User: The target is CutC, a PF03932 family protein from Bacillales.

Target sequence: MKLEVIAQQAEEAKQAEQFGADRLELVSAINEGGLTPSYGTIKQVLQTINIPVQVMIRPHSYHFHYRSADLAIIYEDIKNVISLGGNRIVFGALTEDNKIDRATLETVLKLHSDLDITFHRAFDEVTDLTEAYHTLRNYKQVKRILTAGGASDCLTGKVKLKQLVSLEKETNGPVIMPGSGLSSTNMREIHQAVGASHYHFGKSVRMKQSYAESFDPISFIRIREKVGE

Starting minibinder: DDDFDDDFDDDDLDDFIRRSGGGRGRLVRGLKRLVDDIMRELTDGVMKILPPFNSTDLNRAAMRVLREIYRALMSIVRAVAR

Predicted starting complex, target first:
Amino acid sequence: MKLEVIAQQAEEAKQAEQFGADRLELVSAINEGGLTPSYGTIKQVLQTINIPVQVMIRPHSYHFHYRSADLAIIYEDIKNVISLGGNRIVFGALTEDNKIDRATLETVLKLHSDLDITFHRAFDEVTDLTEAYHTLRNYKQVKRILTAGGASDCLTGKVKLKQLVSLEKETNGPVIMPGSGLSSTNMREIHQAVGASHYHFGKSVRMKQSYAESFDPISFIRIREKVGE
Amino acid sequence: DDDFDDDFDDDDLDDFIRRSGGGRGRLVRGLKRLVDDIMRELTDGVMKILPPFNSTDLNRAAMRVLREIYRALMSIVRAVAR
């Protein structure tokens, strides 16, 4: 089982690495759900962290049906990650009718042949999750999908999450990574119901369950215990 | 070897702590807080001893040992809660 956690800067990212995180999602502006971090933040993290780091590419929090001005920023931010020697991003875009924006995704993939993409929770806003999964599996660079099964949190979405994990196994497609509302207190129930290979955690692995606080090693220990690792 | 002992897990303990009042509930919460405090201090100490250029494998091995210690301490807390 792979454990991904949200990090905001190099110091706490190092702490998460020490406590056994398998991958980081690097964001700024967590109160907006996570936006593209500054160039300086990305540079410092990529220079000091040895585990995989997925860099959020998200210029604003208002919606995912990006216009040309948004796309210009997105492309430059991706080029900045590449210039720093990275290739791992978190990205998602939708059409105005809430389908996967294939044209934008294909343009992003042309920026670098080796991108490793986590498609973020824009996936939960699509009209048909199964259709969207099959669309995304056509792109080998889309390695993971961060999803709550179309619900607000993973407990609510666990039946759909199980269906998506089954689809991943049947198709050998993008890895389904449950995220939203995961904690050491619900992980056994969720893992027993869903059986995913990757899980994504936000504030629940921090002291006081707050992004203002450092990571709590007990949370990392308890999560691993709950899933039998 | 029997599934009954596995059925009183950390989720059951969490539920017990939320619902229990009285002296036994206070004892179990106090023991859990003590275990958590011990583990935080032990983890901090271990991470300070590890070399600054340590590999990811060394960090994971250290965390595996810390999980074994946590499991042992929590078995005491679960026994008291039962």

Advisor: All structures and outcomes here are computed predictions, not measurements, so real binding may differ.

User: What happens with lysine in place of Asp10 and tryptophan in place of Met39? The old residues touch the target's Lys226 and Ile218, respectively.

Advisor: This candidate ranks far lower than the start, and no reliable pose emerges. Lysine may repel the target's Lys226, or tryptophan may be too bulky for its site.

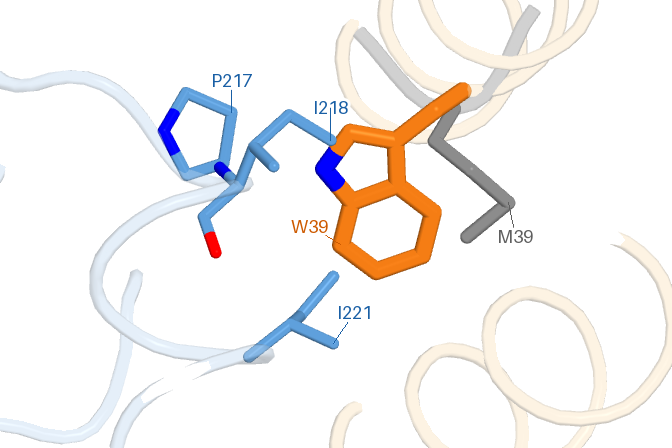
Tryptophan in place of Met39 is overlaid on the starting pose near target Pro217, Ile218 and Ile221, with the old side chain gray, the new one orange and target residues blue. In every panel, a dashed line is a polar contact in that particular model; a bond that most other predictions lack is treated as absent in the text.

User: How about prolines in place of Asp36 and Arg40? Both rest against target Ile218, and Arg40 also touches Met207 and forms a salt bridge with Asp216.

Advisor: Predicted affinity is far lower, and the binder cannot be placed with confidence. Both positions lie in its third helix, which proline probably disrupts because it lacks a backbone hydrogen-bond donor.

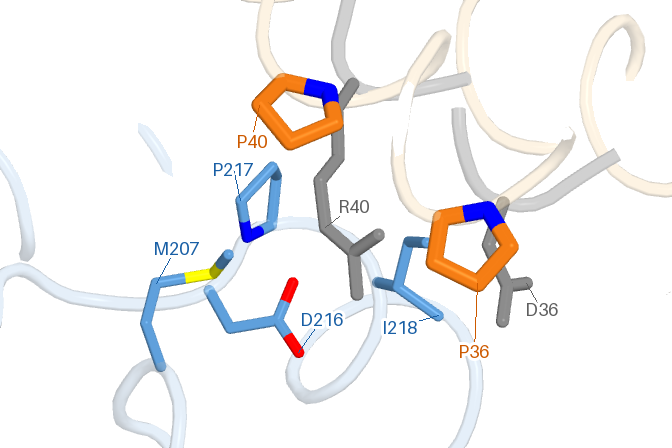
Prolines replace Asp36 and Arg40 near target Met207, Asp216, Pro217 and Ile218.

User: And tyrosine in place of Asp36, with histidine in place of Arg60? Asp36 touches target Ile218, while Arg60, in the fourth helix, pairs with target Asp22.

Advisor: This candidate is superior by the score and becomes the working design. Tyr36 keeps the Ile218 contact and hydrogen-bonds to target Arg222. His60 lies against target Gly20, bonding to its backbone and to Asp22. Elsewhere, binder Thr56, Asn59 and Arg71 gain contacts with target Ile51, Glu17 and Glu229. Both rings plausibly help by combining packing with hydrogen bonding, though their shares cannot be separated.

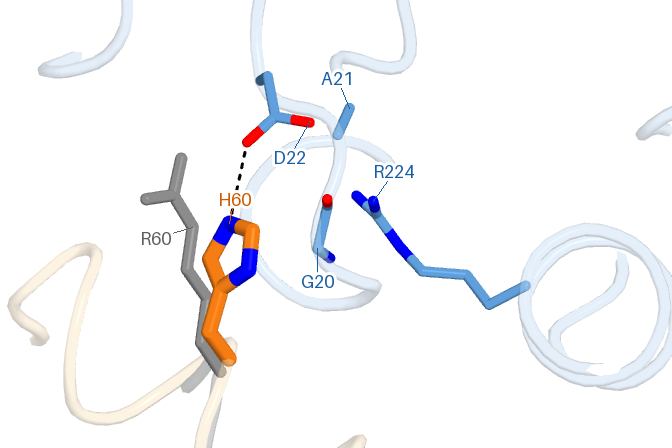
Histidine replaces Arg60 near target Gly20, Ala21, Asp22 and Arg224.

User: What about leucine in place of Arg67 and arginine in place of Tyr70? Both old residues touch target Ile221 from the fourth helix, with Arg67 also against Arg224 and Tyr70 against Arg222.

Advisor: The pair ranks far below the working design and yields no trustworthy pose. Leucine would remove a like-charge pairing, but the new arginine may create another with target Arg222 while giving up aromatic packing.

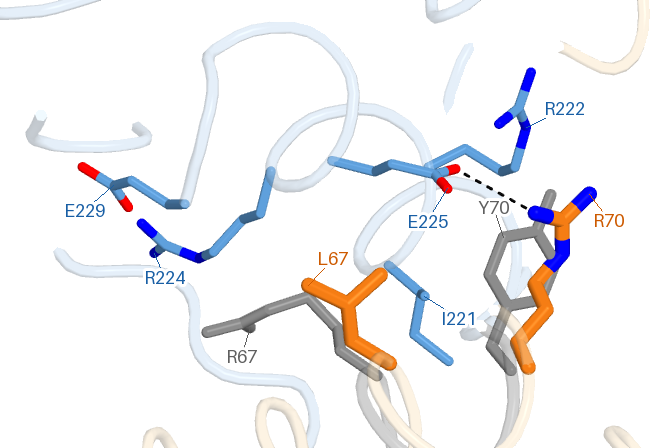
Leucine replaces Arg67 and arginine replaces Tyr70 near target Ile221, Arg222, Arg224 and Glu225.

User: Suppose we put leucine in place of Arg40 and arginine in place of His60. On the target, Arg40 covers Met207, Pro217 and Ile218 and pairs with Asp216, while His60 bonds to Gly20 and Asp22.

Advisor: That is far inferior by the score. Leu40 keeps the nonpolar contacts but loses the salt bridge, and Arg60 pairs with Asp22 but leaves Gly20. Binder Tyr36 also switches its hydrogen bond from target Arg222 to Asp216. The lost polar contacts probably matter.

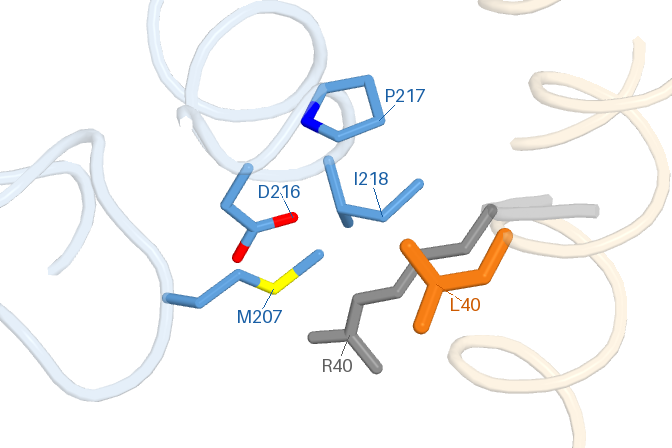
Leucine replaces Arg40 near target Met207, Asp216, Pro217 and Ile218.

User: What if arginine in place of His60 comes with leucine in place of Val46? His60 holds target Gly20 and Asp22, and Val46, in the third helix, makes no lasting contact.

Advisor: Predicted affinity is lower. Leu46 stays out of the interface, and Arg60 again trades Gly20 for a salt bridge to Asp22. Contacts with target Ile51, Glu17 and Glu229 also disappear. This suggests that the compact histidine fits better, although Leu46 could contribute.

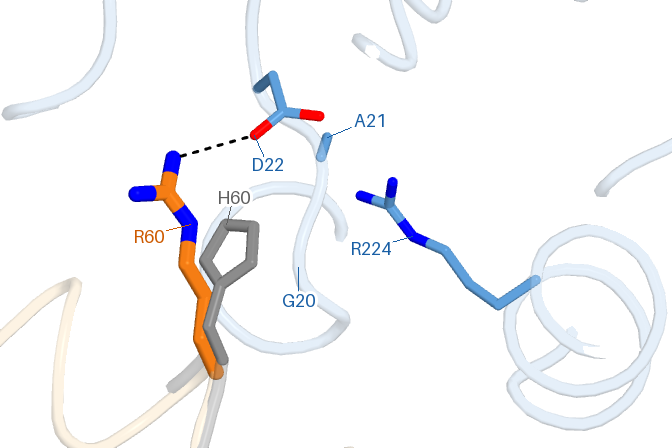
Arginine replaces His60 near target Gly20, Ala21 and Asp22.

User: How do leucine in place of Arg40 and asparagine in place of Arg71 fare? Arg40 pairs with target Asp216 and covers its neighbors. Arg71 pairs with target Glu225 and bonds to the Glu229 backbone.

Advisor: The candidate ranks lower. Leu40 touches target Met207 and Pro217, while Asn71 hydrogen-bonds to Glu225 but does not reach Glu229. Each change removes a salt bridge to an acidic target residue, which is the likely cost.

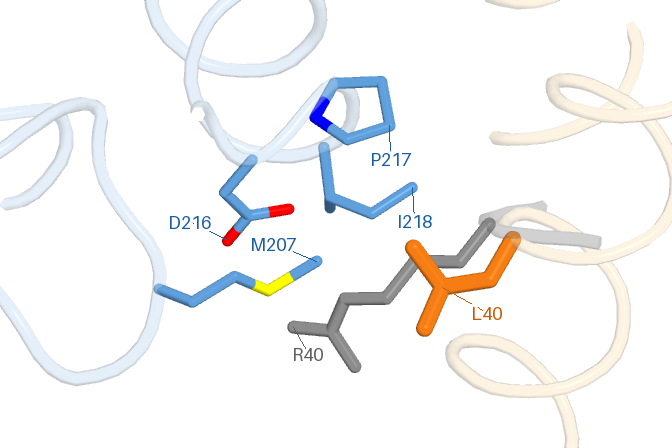
Leucine stands in place of Arg40 beside target Met207, Asp216 and Pro217.

User: Consider arginine in place of Tyr70 and glutamate in place of Arg71. Tyr70 lies on target Ile221 and Arg222, and Arg71 engages Glu225 and Glu229.

Advisor: Predicted affinity is much lower. Arg70 forms a salt bridge with Glu225, but it leaves Ile221 and sits near the positive Arg222. Glu71 faces the negative Glu225. Repulsion and lost packing probably outweigh the new bridge.

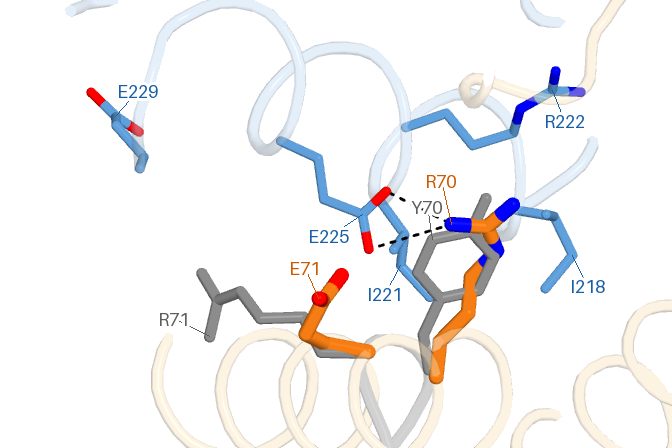
Arginine replaces Tyr70 and glutamate replaces Arg71 near target Ile221, Arg222, Glu225 and Glu229.

User: What about alanines in place of Arg40 and Thr43? Arg40 spans target Met207, Asp216, Pro217 and Ile218, while Thr43, a helical turn along, touches Phe19 and Pro217.

Advisor: By the score, this is far inferior. Ala40 makes no consistent contact, and Ala43 keeps only Pro217. Methyl groups seem too short to cover this patch, and they offer Asp216 no partner.

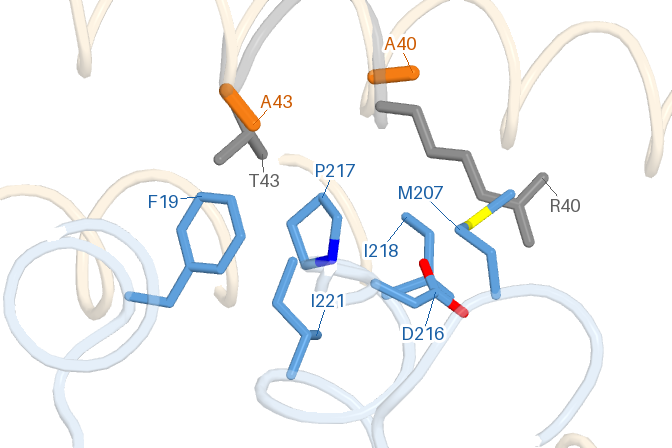
Alanines replace Arg40 and Thr43 near target Phe19, Met207, Asp216 and Pro217.

User: And phenylalanine in place of Met39, with valine in place of Arg67? Met39 touches target Ile218, and Arg67 lies along Ile221 and Arg224.

Advisor: This ranks much lower. Phe39 reaches target Pro217, Ile218 and Ile221, but Val67 retains only Ile221, and binder Tyr36 loses its bond to target Arg222. Valine is short and poorly suited to helices, and the new ring may disturb its neighbors, so either could be responsible.

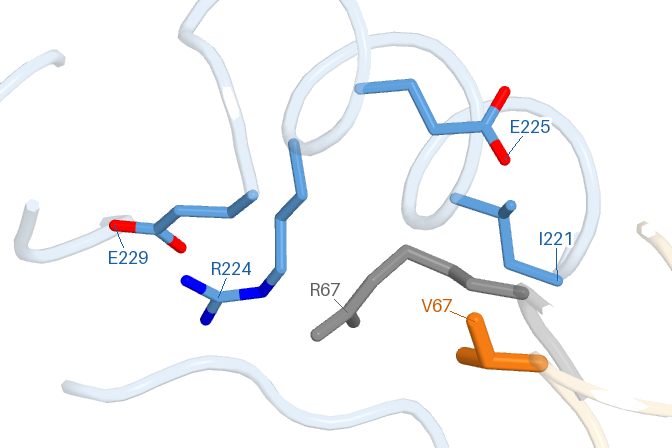
Valine replaces Arg67 near target Ile221, Arg224 and Glu225.

User: What comes of aspartate in place of Phe16 and phenylalanine in place of Arg67? Phe16, in the second helix, has no regular target partner, while Arg67 touches target Ile221 and Arg224.

Advisor: Predicted affinity falls far lower. Phe67 rests on target Ile221 and Glu225, and Asp16 finds no partner. The binder shifts, and its Asp11 and Asp14 lose salt bridges to target Lys226 and Arg222. Phe16 may support the binder's own fold, so the ring at 67 need not be the only cause.

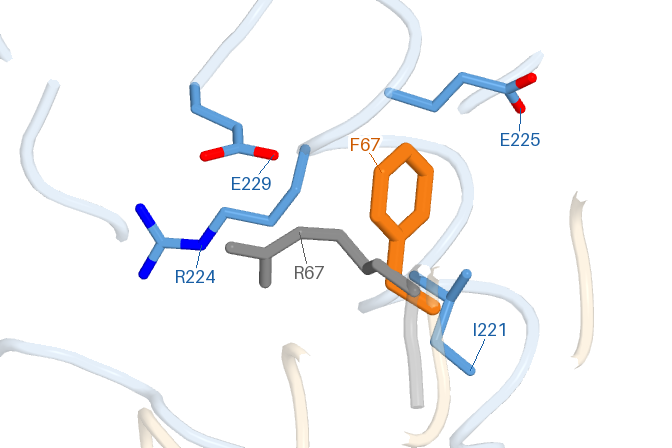
Phenylalanine replaces Arg67 near target Ile221, Arg224 and Glu225.

User: What if phenylalanine in place of Arg67 comes with isoleucine in place of Thr56, which touches target Ile51?

Advisor: That candidate is also far inferior by the score. Ile56 touches target Asn50 and Ile51, and Phe67 again meets Ile221 and Glu225. Binder His60 loses its bond to target Asp22. In both candidates with Phe67, binder Arg71 stops packing against Glu225, hinting that a rigid ring intrudes where the flexible arginine fits.

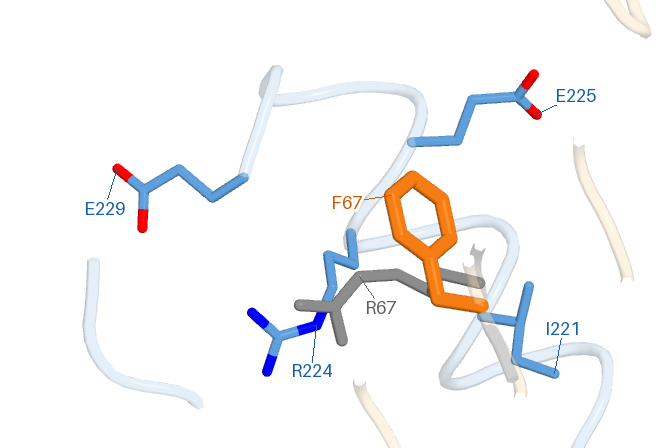
Phenylalanine stands in place of Arg67 beside target Ile221, Arg224, Glu225 and Glu229.

User: How about serine in place of Arg40 and glycine in place of Asn59? Arg40 holds the patch around target Asp216, and Asn59 touches target Gln18 and bonds to the Glu17 backbone.

Advisor: It ranks far lower. Ser40 only grazes target Ile218, Gly59 hardly reaches Gln18, and the binder moves, making new contacts with target Lys14 and Glu17. Both changes probably remove anchors, and glycine may also loosen the fourth helix.

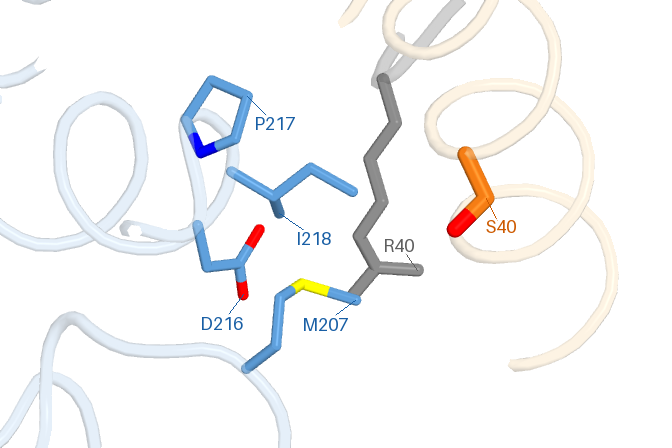
Serine replaces Arg40 near target Met207, Asp216, Pro217 and Ile218.

User: What about methionine in place of Asp44 and lysine in place of Pro51? Both sit in the third helix without a stable target contact.

Advisor: Predicted affinity is higher, and both changes join the working design. Met44 settles against target Phe19, while Lys51 only brushes Gln18. Binder Met47 and Asn54 gain hydrogen bonds to target Gln18 and Lys14, although the Ile51 contact and the bonds to the Glu17 and Gly20 backbones are lost. A nonpolar chain likely suits Phe19 better than a carboxylate, and removing proline may steady the helix, but neither effect is isolated.

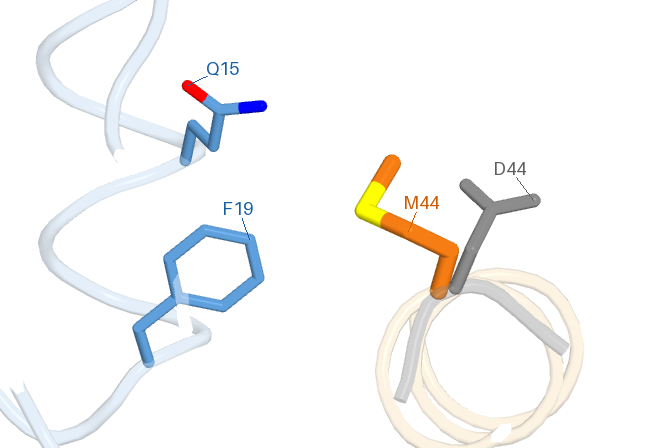
Methionine replaces Asp44 near target Gln15 and Phe19.

User: And leucine in place of Arg40, with serine in place of Met44? Arg40 now touches target Met207, Pro217 and its salt-bridge partner Asp216, while Met44 covers Phe19.

Advisor: This is inferior to the new working design by the score. Leu40 touches target Pro217 and Ile218, Ser44 loses Phe19, and the pose changes, rearranging the contacts of the binder's acidic N-terminal region. Losing both the salt bridge and the Phe19 contact is a plausible cause.

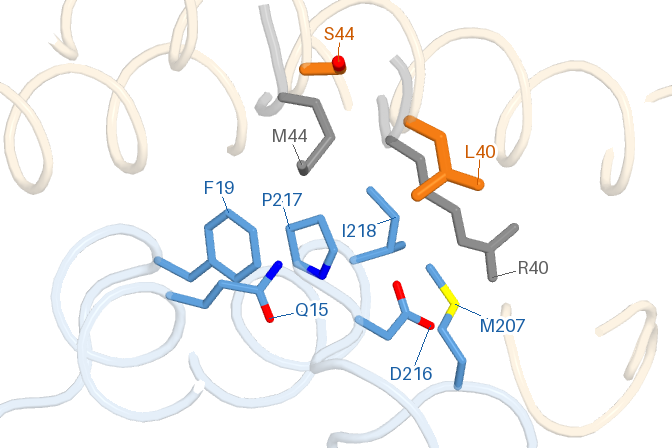
Leucine replaces Arg40 and serine replaces Met44 near target Phe19, Asp216, Pro217 and Ile218.

User: What happens with serine in place of Asp1 and glycine in place of Lys51? The old residues just skim target Gly228 and Gln18, respectively.

Advisor: The candidate ranks about the same, so the working design stays. Ser1 has no persistent contact, and Gly51 still skims Gln18. Neither original side chain appears to contribute much.

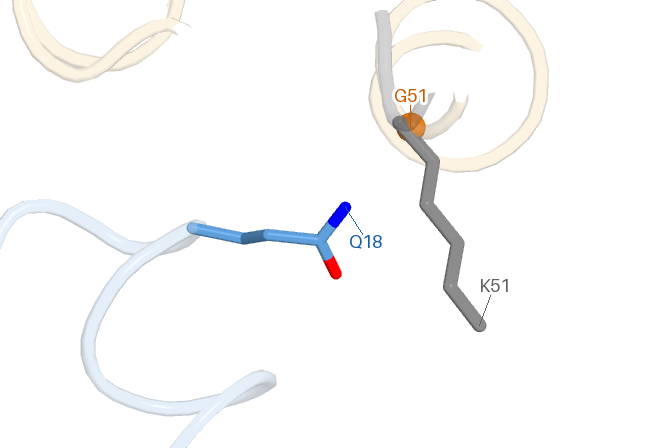
Glycine replaces Lys51 near target Gln18.

User: Suppose we put serine in place of Arg40 and phenylalanine in place of Leu50. Arg40 engages target Met207, Asp216 and Pro217, while Leu50 scarcely meets Gln18.

Advisor: Predicted affinity is lower. Ser40 makes only glancing contact with target Ile218, and Phe50 finds no lasting partner. As with the other replacements of Arg40, the missing salt bridge is a likely cost, here along with lost packing.

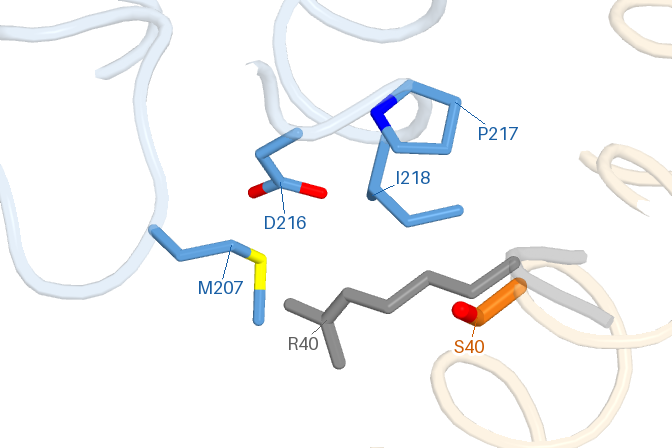
Serine stands in place of Arg40 beside target Met207, Asp216, Pro217 and Ile218.

User: How about lysine in place of Asp10 and histidine in place of Tyr70? Asp10 pairs with target Arg222 and touches Lys226, and Tyr70 rests on Ile218 and Ile221.

Advisor: The pair ranks lower. His70 keeps both isoleucine contacts and bonds to target Glu225, but binder Arg71 loses its salt bridge there. Lys10 leaves the interface, and binder Asp11 loses its bridge to target Arg188. A positive charge probably suits this basic surface poorly, and histidine may compete for Glu225.

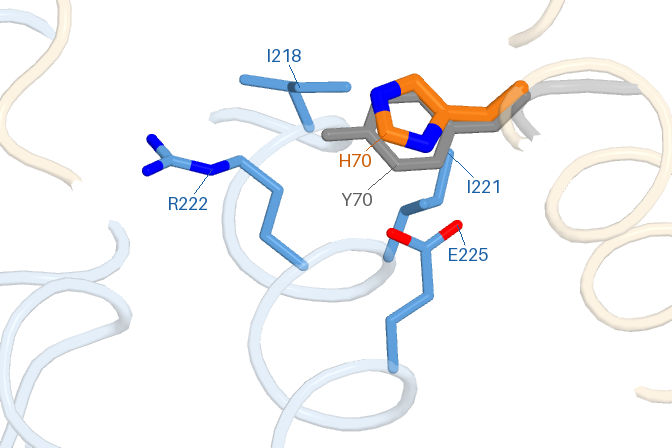
Histidine replaces Tyr70 near target Ile218, Ile221, Arg222 and Glu225.

User: Which design is best overall?

Advisor: It is the working design with tyrosine in place of Asp36, methionine in place of Asp44, lysine in place of Pro51 and histidine in place of Arg60. It ranks far higher than the start, and its interface is predicted with confidence.

Final sequence: DDDFDDDFDDDDLDDFIRRSGGGRGRLVRGLKRLVYDIMRELTMGVMKILKPFNSTDLNHAAMRVLREIYRALMSIVRAVAR

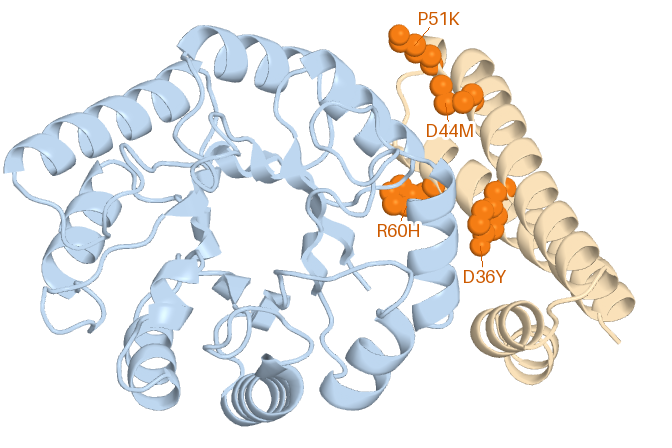
The whole final complex shows the target in pale blue and the binder in pale orange, with side chains that differ from the start as orange spheres.

User: What does this target want from a binder?

Advisor: The predictions favor a nonpolar center with matched charges around it. Binder Tyr36, Met39, Thr43, Met44, Met47, Met63 and Tyr70 cover target Phe19, Pro217, Ile218 and Ile221, mostly with flexible methionines and aromatic rings. Tyr36 adds a hydrogen bond to target Arg222, and a compact histidine at binder position 60 suits target Gly20.

Around that center, they favor arginines at binder positions 40 and 71, pairing with target Asp216 and Glu225, and aspartates at 9 to 11, facing target Arg188, Arg222 and Lys226. Binder position 67 appears to need a long, flexible chain like arginine's, despite the nearby target Arg224.

Because the changes come in pairs, these preferences are inferences. The predictions disfavor candidates that replace binder Arg40 or Arg67, reverse the charge at 10 or 71, exchange Tyr70 for arginine or histidine, or put prolines in the middle of the third helix.